The target was a bacterial DUF2190 domain-containing protein: MSTTLKNISVYNPGQDITGEAGGSITARTFLKINGNRTGGGNINVVTATAAGRVCGVAANDAASGELVTIARGNSRVVKVTTAGIVVAGAEVEVGSAGKAVTLDAGVAVGYAITGAASGADAEISLY

The starting antibody Fv, numbered sequentially along each chain: VH: QVQLVQSGAEVKKPGASVKVSCKASGYTFFVFYMHWVRQAPGQGLEWMGYINAYYDETKYNEKFKGKATMTSDTSASTAYMELSSLRSDDTAVYYCARSPSAEYTFGYWGQGTTVTVSS VL: DIVMTQSPSTLSASVGDRVTITCKASQSIGDKLAWYQQKPGKAPKLLISDASNLKSGVPSRFSGSGSGTEFTLTISSLQPDDFATYFCQQYDILPPTFGQGTKLEIK

Here is the predicted structure of the unmutated complex.
């Protein structure tokens, strides 16, 4: 006989999770939740909107309906493609096409451990 | 405390030139793109171009090529826009606006500089 | 250049009204649309990015929707502070272009 836990974690801290793409997704771009789980039970994600909140970073390219690995977790460092200049230590927000830009008037989603020139990948510590 | 403080209003005669300044504070100047946007009296907004000091790069709206010259002084955290061969239809409010990218929104704006061209 | 057309040009309304302002792009811009509020003598203020993403500090009575070529800004219950001119802006392709503006006036 064992005790059943009434509140079990759905996902562990820092664990990658599987999502289902609600549209075309490019690796190393920010993702947002696109609604409730899909009919297949997958996390429903799309490319994050500019200046908006995120659920993680795409680890792979995906066409609509394909699976995408979501890299997430506070303080996790992942590569994110930039759409502007990002210097080390700067906070970032979501720019165009789910790419990172230096924090402007949006929501800070992480900060750069290592910066990048526009169009290159920065190493972003996620919030 | 991001601030963009522009130079004061200017009254000019046709044919003259004017140089508008935009002094930035509260952030690392060269990281951001400084855009210029004009607003003629009672009218909408028109994008004129940007300068980015990191790439030493300027991009002009085709409409304003030859009219506007954008420069910056990173050591003074200041962007400049010079308008040449002024005409009465250059009368407008000229704004500087900051963006972290060439193709993005404008989160912070200067207070505007009114340039009036009259004979 | 992408032409952004707003309607109506002027809108008269009372405090408490629900209003909708429309912006149409001459070609698809996906969701790359921002909304700005401008009061007389002041610089524009960014309200919404990516058609629907409300900026921090902007009241929740503002909302945006649309994609492709047609977009709307909605104010669910007008307040005195909301009487201003509103502009849409596309940022999909250089040069970024603005709608001609919608002046929201008190009835």
């Amino acid at each position: 006989m064992s005790t059943t836990l009434k509140n079990i974690s759905v996902y562990n801290p820092g664990q990658d999770i599987t999502g289902e793409a609600g549209g075309s997704i490019t690796a190393r771009t920010f993702l947002k939740i696109n609604g409730n789980r899909t009919g297949g039970g997958n996390i429903n994600v799309v490319t994050a909107t500019a200046a908006g909140r995120v659920c993680g970073v795409a680890a792979n390219d995906a066409a609509s309906g394909e699976l995408v690995t979501i890299a997430r977790g506070n303080s996790r460092v992942v590569k994110v493609t930039t759409a502007g200049i990002v210097v080390a230590g700067a906070e970032v927000e979501v720019g165009s096409a789910g790419k990172a830009v230096t924090l402007d008037a949006g929501v800070a989603v992480g900060y750069a451990i290592t910066g990048a020139a526009s169009g290159a990948d920065a190493e972003i510590s996620l919030y | 405390q991001v601030q963009l403080v522009q130079s004061g209003a200017e009254v000019k005669k046709p044919g003259a030139s004017v140089k508008v300044s935009c002094k930035a504070s509260g952030y690392t100047f060269f990281v951001f793109y400084m855009h210029w946007v004009r607003q003629a009296p009672g009218q909408g907004l028109e994008w004129m171009g940007y300068i980015n000091a990191y790439y030493d790069e300027t991009k002009y709206n085709e409409k304003f090529k030859g009219k506007a010259t954008m420069t910056s002084d990173t050591s003074a955290s200041t962007a400049y826009m010079e308008l040449s061969s002024l005409r009465s239809d250059d009368t407008a409010v000229y704004y500087c606006a900051r963006s972290p990218s060439a193709e993005y929104t404008f989160g912070y704006w200067g207070q505007g500089t009114t340039v009036t061209v009259s004979s | 250049d992408i032409v952004m057309t707003q309607s109506p040009s002027t809108l008269s309304a009372s405090v408490g009204d629900r209003v909708t302002i429309t912006c149409k792009a001459s070609q698809s811009i996906g969701d790359k649309l921002a909304w700005y509020q401008q009061k007389p003598g002041k610089a524009p203020k960014l309200l919404i990015s990516d058609a629907s993403n409300l900026k921090s500090g902007v009241p929740s009575r503002f909302s945006g929707s649309g994609s492709g070529t047609e977009f709307t800004l909605t104010i669910s219950s007008l307040q005195p502070d909301d009487f201003a001119t509103y502009f849409c802006q596309q940022y999909d392709i250089l040069p970024p272009t603005f709608g001609q503006g919608t002046k929201l006036e008190i009835k």

None of these binders was made or tested, so all structures and binding effects are computed predictions.

## Step 1: heavy-chain F30E + light-chain K32E

Heavy-chain F30E + light-chain K32E gave a better predicted binder. In CDR-L1, K32 had only grazed target S96 and A97, whereas the glutamate hydrogen-bonded to the A97 backbone. In CDR-H1, F30 had brushed target I85 and V87, and E30 brushed only I85, while neighbouring heavy-chain V31 lost its packing against target V87 and T102.

A carboxylate can accept a backbone hydrogen bond where a charged lysine cannot, which may explain the gain, but neither change was tried alone. Both were kept, and this variant became the reference, meaning the best design so far.

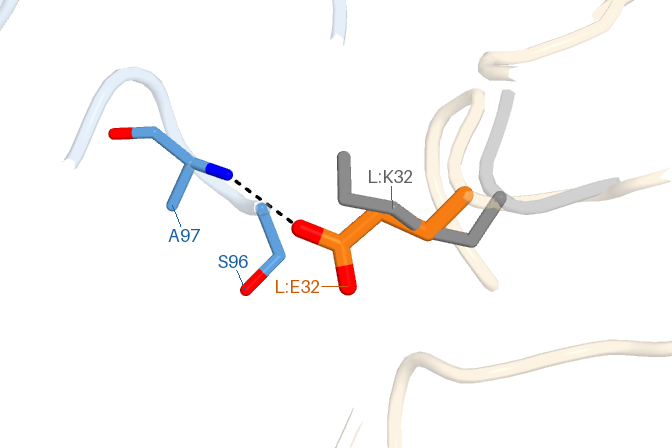
Light-chain K32E beside target S96 and A97, with the old side chain gray, the new one orange and target residues blue. These views use one predicted model apiece and draw its polar contacts as dashes; some don't hold up in repeat predictions, and the text doesn't count them.

## Step 2: heavy-chain S101Y + light-chain D50T

The binder with heavy-chain S101Y + light-chain D50T was a far weaker predicted hit than the reference. S101 in CDR-H3 had hydrogen-bonded to the backbone of target A83. D50 in CDR-L2 had bonded to the backbone of target A50 and rested against T49. The variant could not be placed reliably on the target. Short polar groups may suit these close backbone approaches, though either change could have caused the loss. Neither was kept.

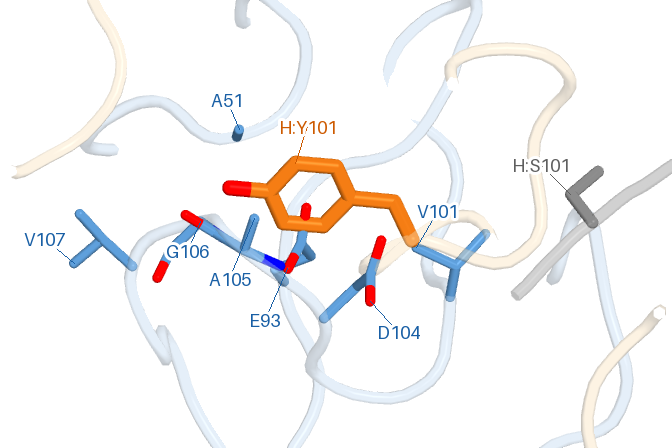
Heavy-chain S101Y overlaid on the reference pose, with target residues including E93, V101 and D104.

## Step 3: heavy-chain A102G + G107N

Relative to the reference, heavy-chain A102G + G107N was predicted to bind far worse. In CDR-H3, A102 had made no lasting target contact, and G107 had skimmed target D104 and A105. The variant's binding position was uncertain, so contacts did not explain the loss. Adding one glycine and removing another may have altered the loop's preferred shape. The pair was dropped.

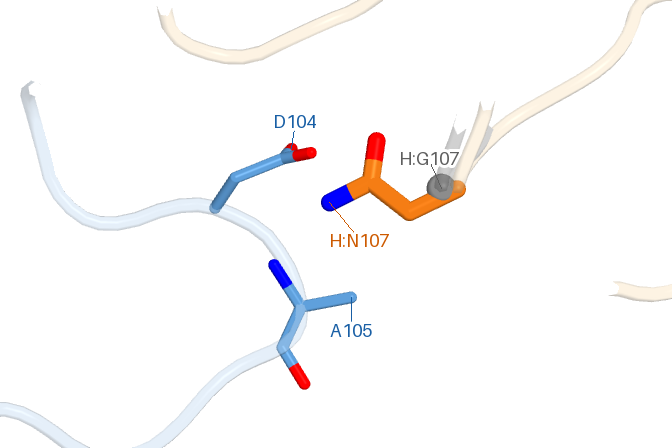
Heavy-chain G107N superimposed on the reference pose near target D104 and A105.

## Step 4: light-chain N53L

Of the reference and the light-chain N53L variant, the better predicted binder was the reference. N53 in CDR-L2 had hydrogen-bonded to the backbone of target A50 and A51 and packed against A51. Leucine, similar in size but nonpolar, retained only the packing. New hydrogen bonds appeared from light-chain E32 to target S96 and from light-chain K55 to the target A105 backbone, but apparently did not make up for the missing amide. N53 stayed.

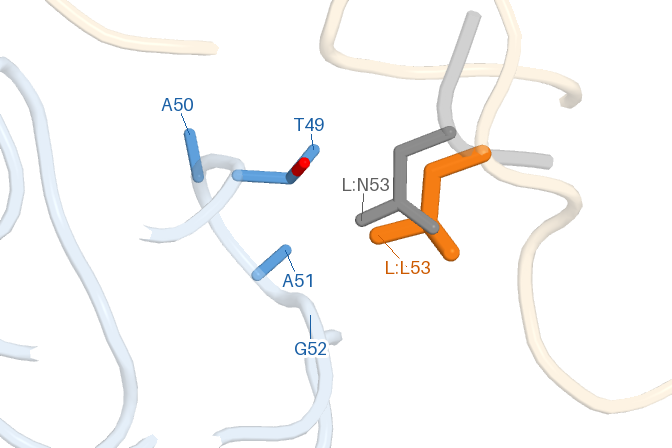
Light-chain N53L beside target T49, A50, A51 and G52.

## Step 5: heavy-chain E30A + G107N

The binder was changed by heavy-chain E30A + G107N, and predicted binding was impaired. Both original residues had made only glancing contacts, E30 with target I85 and G107 with target D104 and A105. No dependable pose emerged, and the pair was discarded. G107N had now appeared in two losing variants, which cast suspicion on asparagine without isolating its effect.

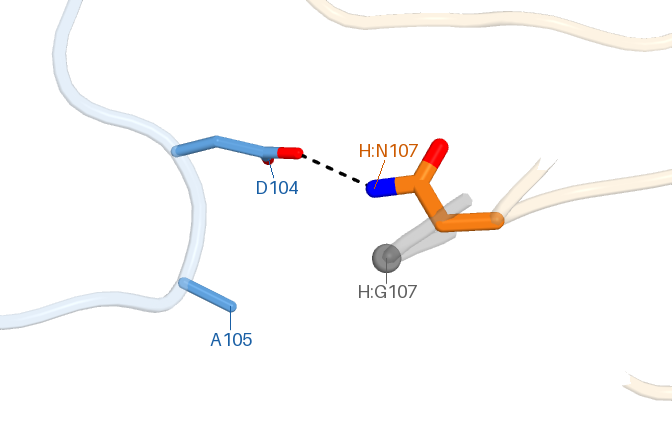
Heavy-chain G107N near target D104 and A105.

## Step 6: heavy-chain R98Y

Heavy-chain R98Y gave a far worse predicted binder. At the base of CDR-H3, the arginine had formed a salt bridge with target D104. The tyrosine variant had no trustworthy pose, but a neutral ring cannot supply that positive charge, so loss of the ion pair was a likely cause. R98 was retained.

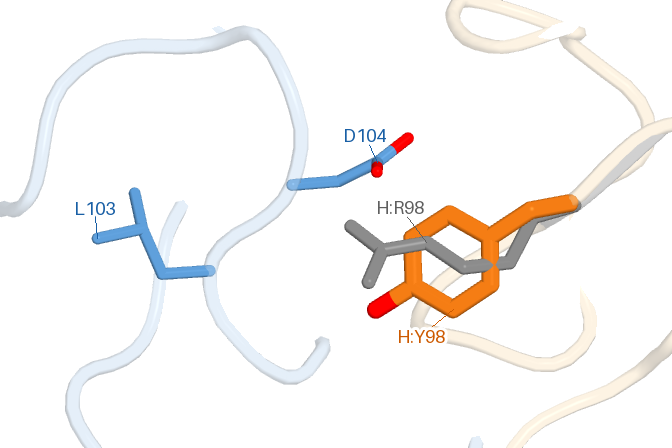
Heavy-chain R98Y laid onto the reference pose beside target L103 and D104.

## Step 7: heavy-chain Y33I

The binder with heavy-chain Y33I was modelled as a much weaker hit than the reference. Y33 in CDR-H1 had only lightly touched target G84, I85 and S118, and the variant's placement was unresolved. Such faint contacts did not account for so large a loss. The ring may have supported the surrounding loops in a way that branched isoleucine could not. Tyrosine stayed.

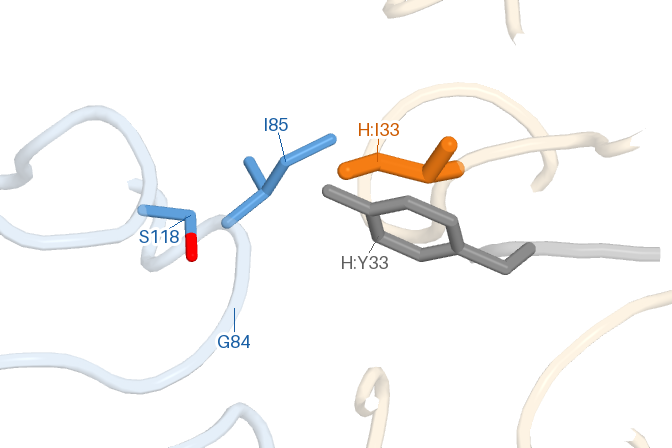
Heavy-chain Y33I with target G84, I85 and S118.

## Step 8: heavy-chain Y108F

Relative to the reference, heavy-chain Y108F was expected to bind about the same. At this position at the end of CDR-H3, both rings lay against target D104, suggesting that the hydroxyl contributed little. With nothing gained, the reference kept Y108.

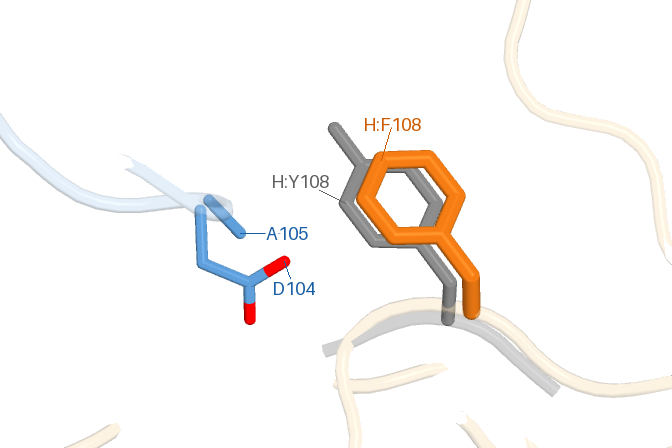
Heavy-chain Y108F beside target D104 and A105.

## Step 9: heavy-chain S99E

Between the reference and the heavy-chain S99E variant, the predictions favored the reference by a wide margin. S99 in CDR-H3 had no persistent target contact, and the variant gave no reliable complex, leaving the cause unclear. The serine sat between heavy-chain R98 and P100, both interface residues, so a longer, charged side chain might have distorted that stretch. The change was rejected.

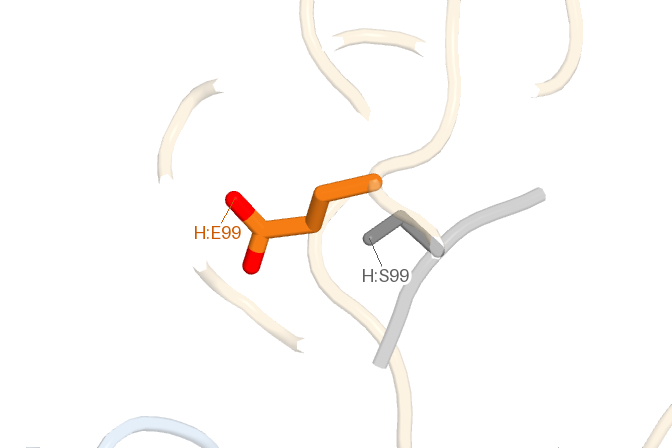
Heavy-chain S99E, with no target residue close enough to draw.

## Step 10: heavy-chain Y33M + Y54L

The binder was changed by heavy-chain Y33M + Y54L, and a large loss of predicted binding followed. Y54 in CDR-H2 had packed against target I85, while Y33 lay at the fringe of the same patch. The variant could not be positioned with confidence. Both replacements were hydrophobic, so aromatic shape may have mattered more than nonpolar character alone. Since replacing Y33 had already proved costly in step 7, the effect of Y54L remained uncertain. Both tyrosines were kept.

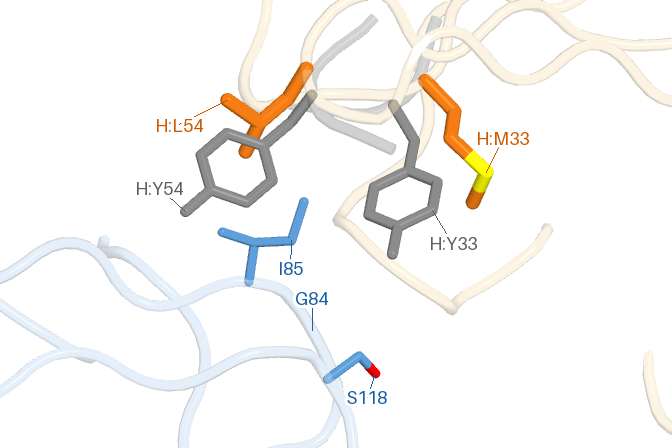
Heavy-chain Y33M + Y54L near target G84, I85 and S118.

## Step 11: heavy-chain Y104W

Heavy-chain Y104W produced a much poorer predicted binder. This CDR-H3 tyrosine had engaged the target's strands, hydrogen-bonding to E93 and the V94 backbone while packing against G95 and V101. No convincing pose was found with tryptophan. Its larger ring system lacks the hydroxyl, so it probably could not reproduce that combination of fit and polar contacts. Y104 remained.

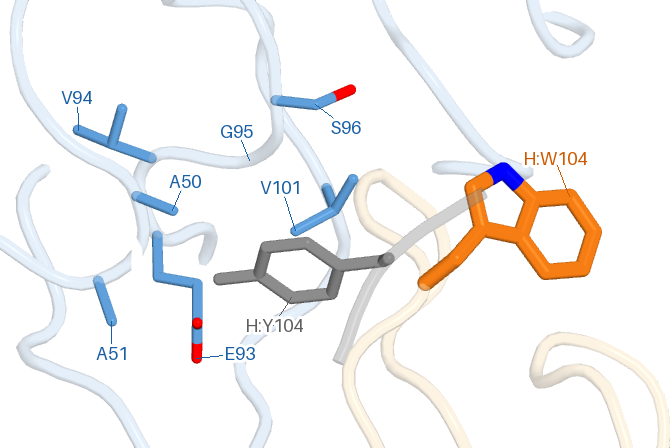
Heavy-chain Y104W overlaid on the reference pose, with target residues including E93, V94, G95 and V101.

## Step 12: light-chain D92Y

The binder with light-chain D92Y was a predicted hit comparable to the reference. Neither residue at this CDR-L3 position made sustained contact with the target, which probably explains why a large shift in size and charge mattered so little. The reference was unchanged.

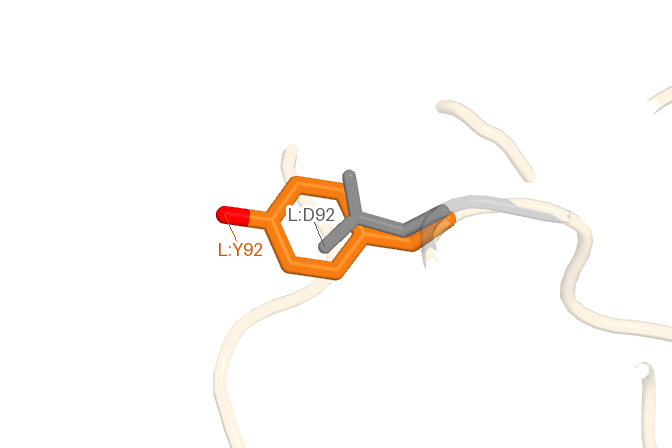
Light-chain D92Y, with no target residue near enough to show.

## Step 13: heavy-chain T105Y

Relative to the reference, heavy-chain T105Y was predicted to bind better. T105 in CDR-H3 had lacked a stable partner on the target, whereas tyrosine hydrogen-bonded to target E93, presumably because its hydroxyl reached farther.

Other contacts along the loop shifted too. The heavy-chain E103 backbone bonded to target S96 and heavy-chain Y108 gained packing against target A105, while heavy-chain S101 lost its bond to the target A83 backbone. The benefit may therefore have been spread across the loop. This variant became the reference.

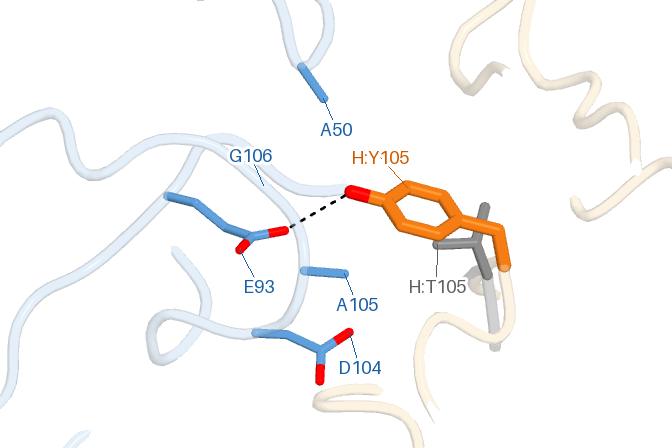
Heavy-chain T105Y with target A50, E93, D104, A105 and G106.

## Step 14: light-chain K55N

Of the reference and the light-chain K55N variant, the reference was computed to be the better binder. K55 in CDR-L2 had by then only brushed target A105 and G106, and asparagine brushed A105 alone. Heavy-chain Y105 gained packing against target A51, so the contacts offered no clear reason for the decline. Lysine's reach or charge may have helped near the loop carrying target D104. K55 was kept.

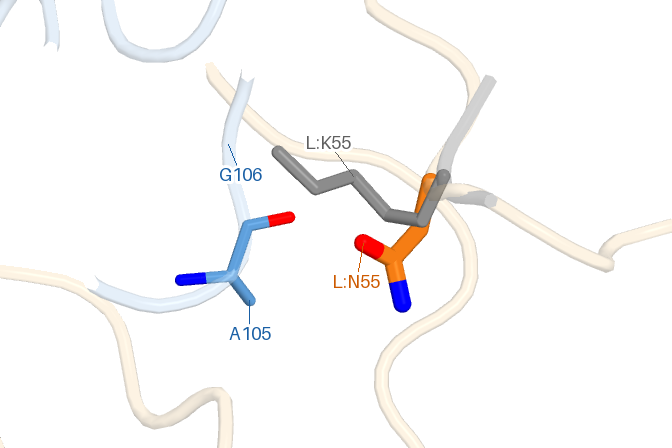
Light-chain K55N beside target A105 and G106.

## Step 15: heavy-chain G107S

The binder was changed by heavy-chain G107S, and predicted binding was enhanced. Where glycine had made only marginal contact with target D104 and A105, serine hydrogen-bonded to D104. A small hydroxyl donor plausibly fitted beside that carboxylate. Asparagine can also donate hydrogen bonds but may have been too bulky, although steps 3 and 5 each included another change. S107 joined the reference.

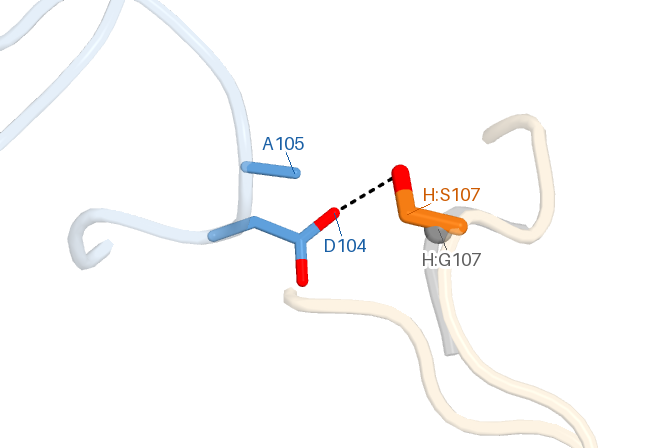
Heavy-chain G107S next to target D104 and A105.

## Step 16: heavy-chain Y55D

Heavy-chain Y55D gave a better predicted binder. Y55 in CDR-H2 had packed against target I85, A117 and S118 and hydrogen-bonded to the S118 backbone, yet aspartate held no consistent contact. Elsewhere, heavy-chain V31 regained its packing with target T102 and light-chain E32 bonded to target S96, while heavy-chain Y108 lost its packing with target D104.

The local contacts did not explain the improvement. Removing the ring may have let the Fv settle more favorably overall. The change was carried forward.

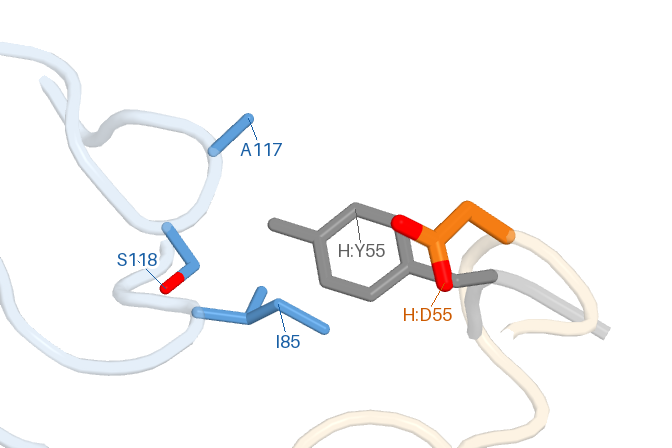
Heavy-chain Y55D with target I85, A117 and S118.

## The final design and what the predictions favored

The best design combined heavy-chain F30E + Y55D + T105Y + G107S with light-chain K32E. It was predicted to bind far better than the start, with a confidently modelled interface.

Its sequence: VH: QVQLVQSGAEVKKPGASVKVSCKASGYTFEVFYMHWVRQAPGQGLEWMGYINAYDDETKYNEKFKGKATMTSDTSASTAYMELSSLRSDDTAVYYCARSPSAEYYFSYWGQGTTVTVSS VL: DIVMTQSPSTLSASVGDRVTITCKASQSIGDELAWYQQKPGKAPKLLISDASNLKSGVPSRFSGSGSGTEFTLTISSLQPDDFATYFCQQYDILPPTFGQGTKLEIK

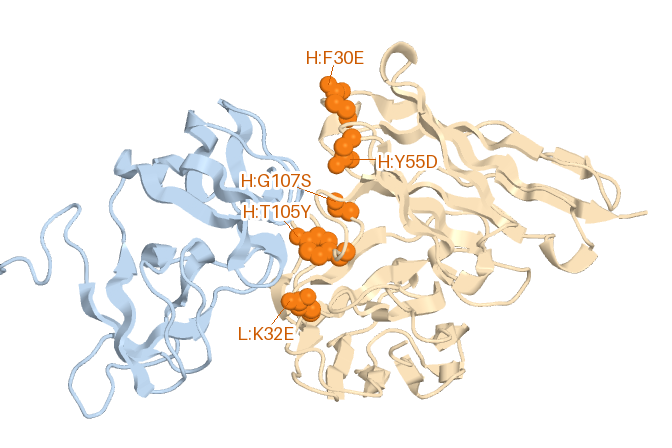
The final complex, with the target pale blue, the binder pale orange and side chains that differ from the start as orange spheres.

The predictions favored a CDR-H3 that complemented the target's acidic residues. Target D104 paired with a positive charge at heavy-chain 98 and a small hydroxyl at heavy-chain 107. Target E93 and the adjoining strand surface suited tyrosine at heavy-chain 104. Tyrosine was also favored at heavy-chain 105, although its bond to E93 was not among the final contacts.

Around this core, heavy-chain V31, F32, Y54 and P100 provided nonpolar packing across target I85, V87, V101 and T102, and the small heavy-chain S101 rested against target A83. The light-chain contribution was mostly polar, with E32 bonding to target S96 and D50 to the target A50 backbone.

The predictions argued against removing the charge at heavy-chain 98, putting tryptophan at heavy-chain 104 or replacing the light-chain N53 amide with leucine. They also favored keeping heavy-chain Y33 and S99 and light-chain K55 despite their scant contacts, and preferred aspartate to a well-packed tyrosine at heavy-chain 55.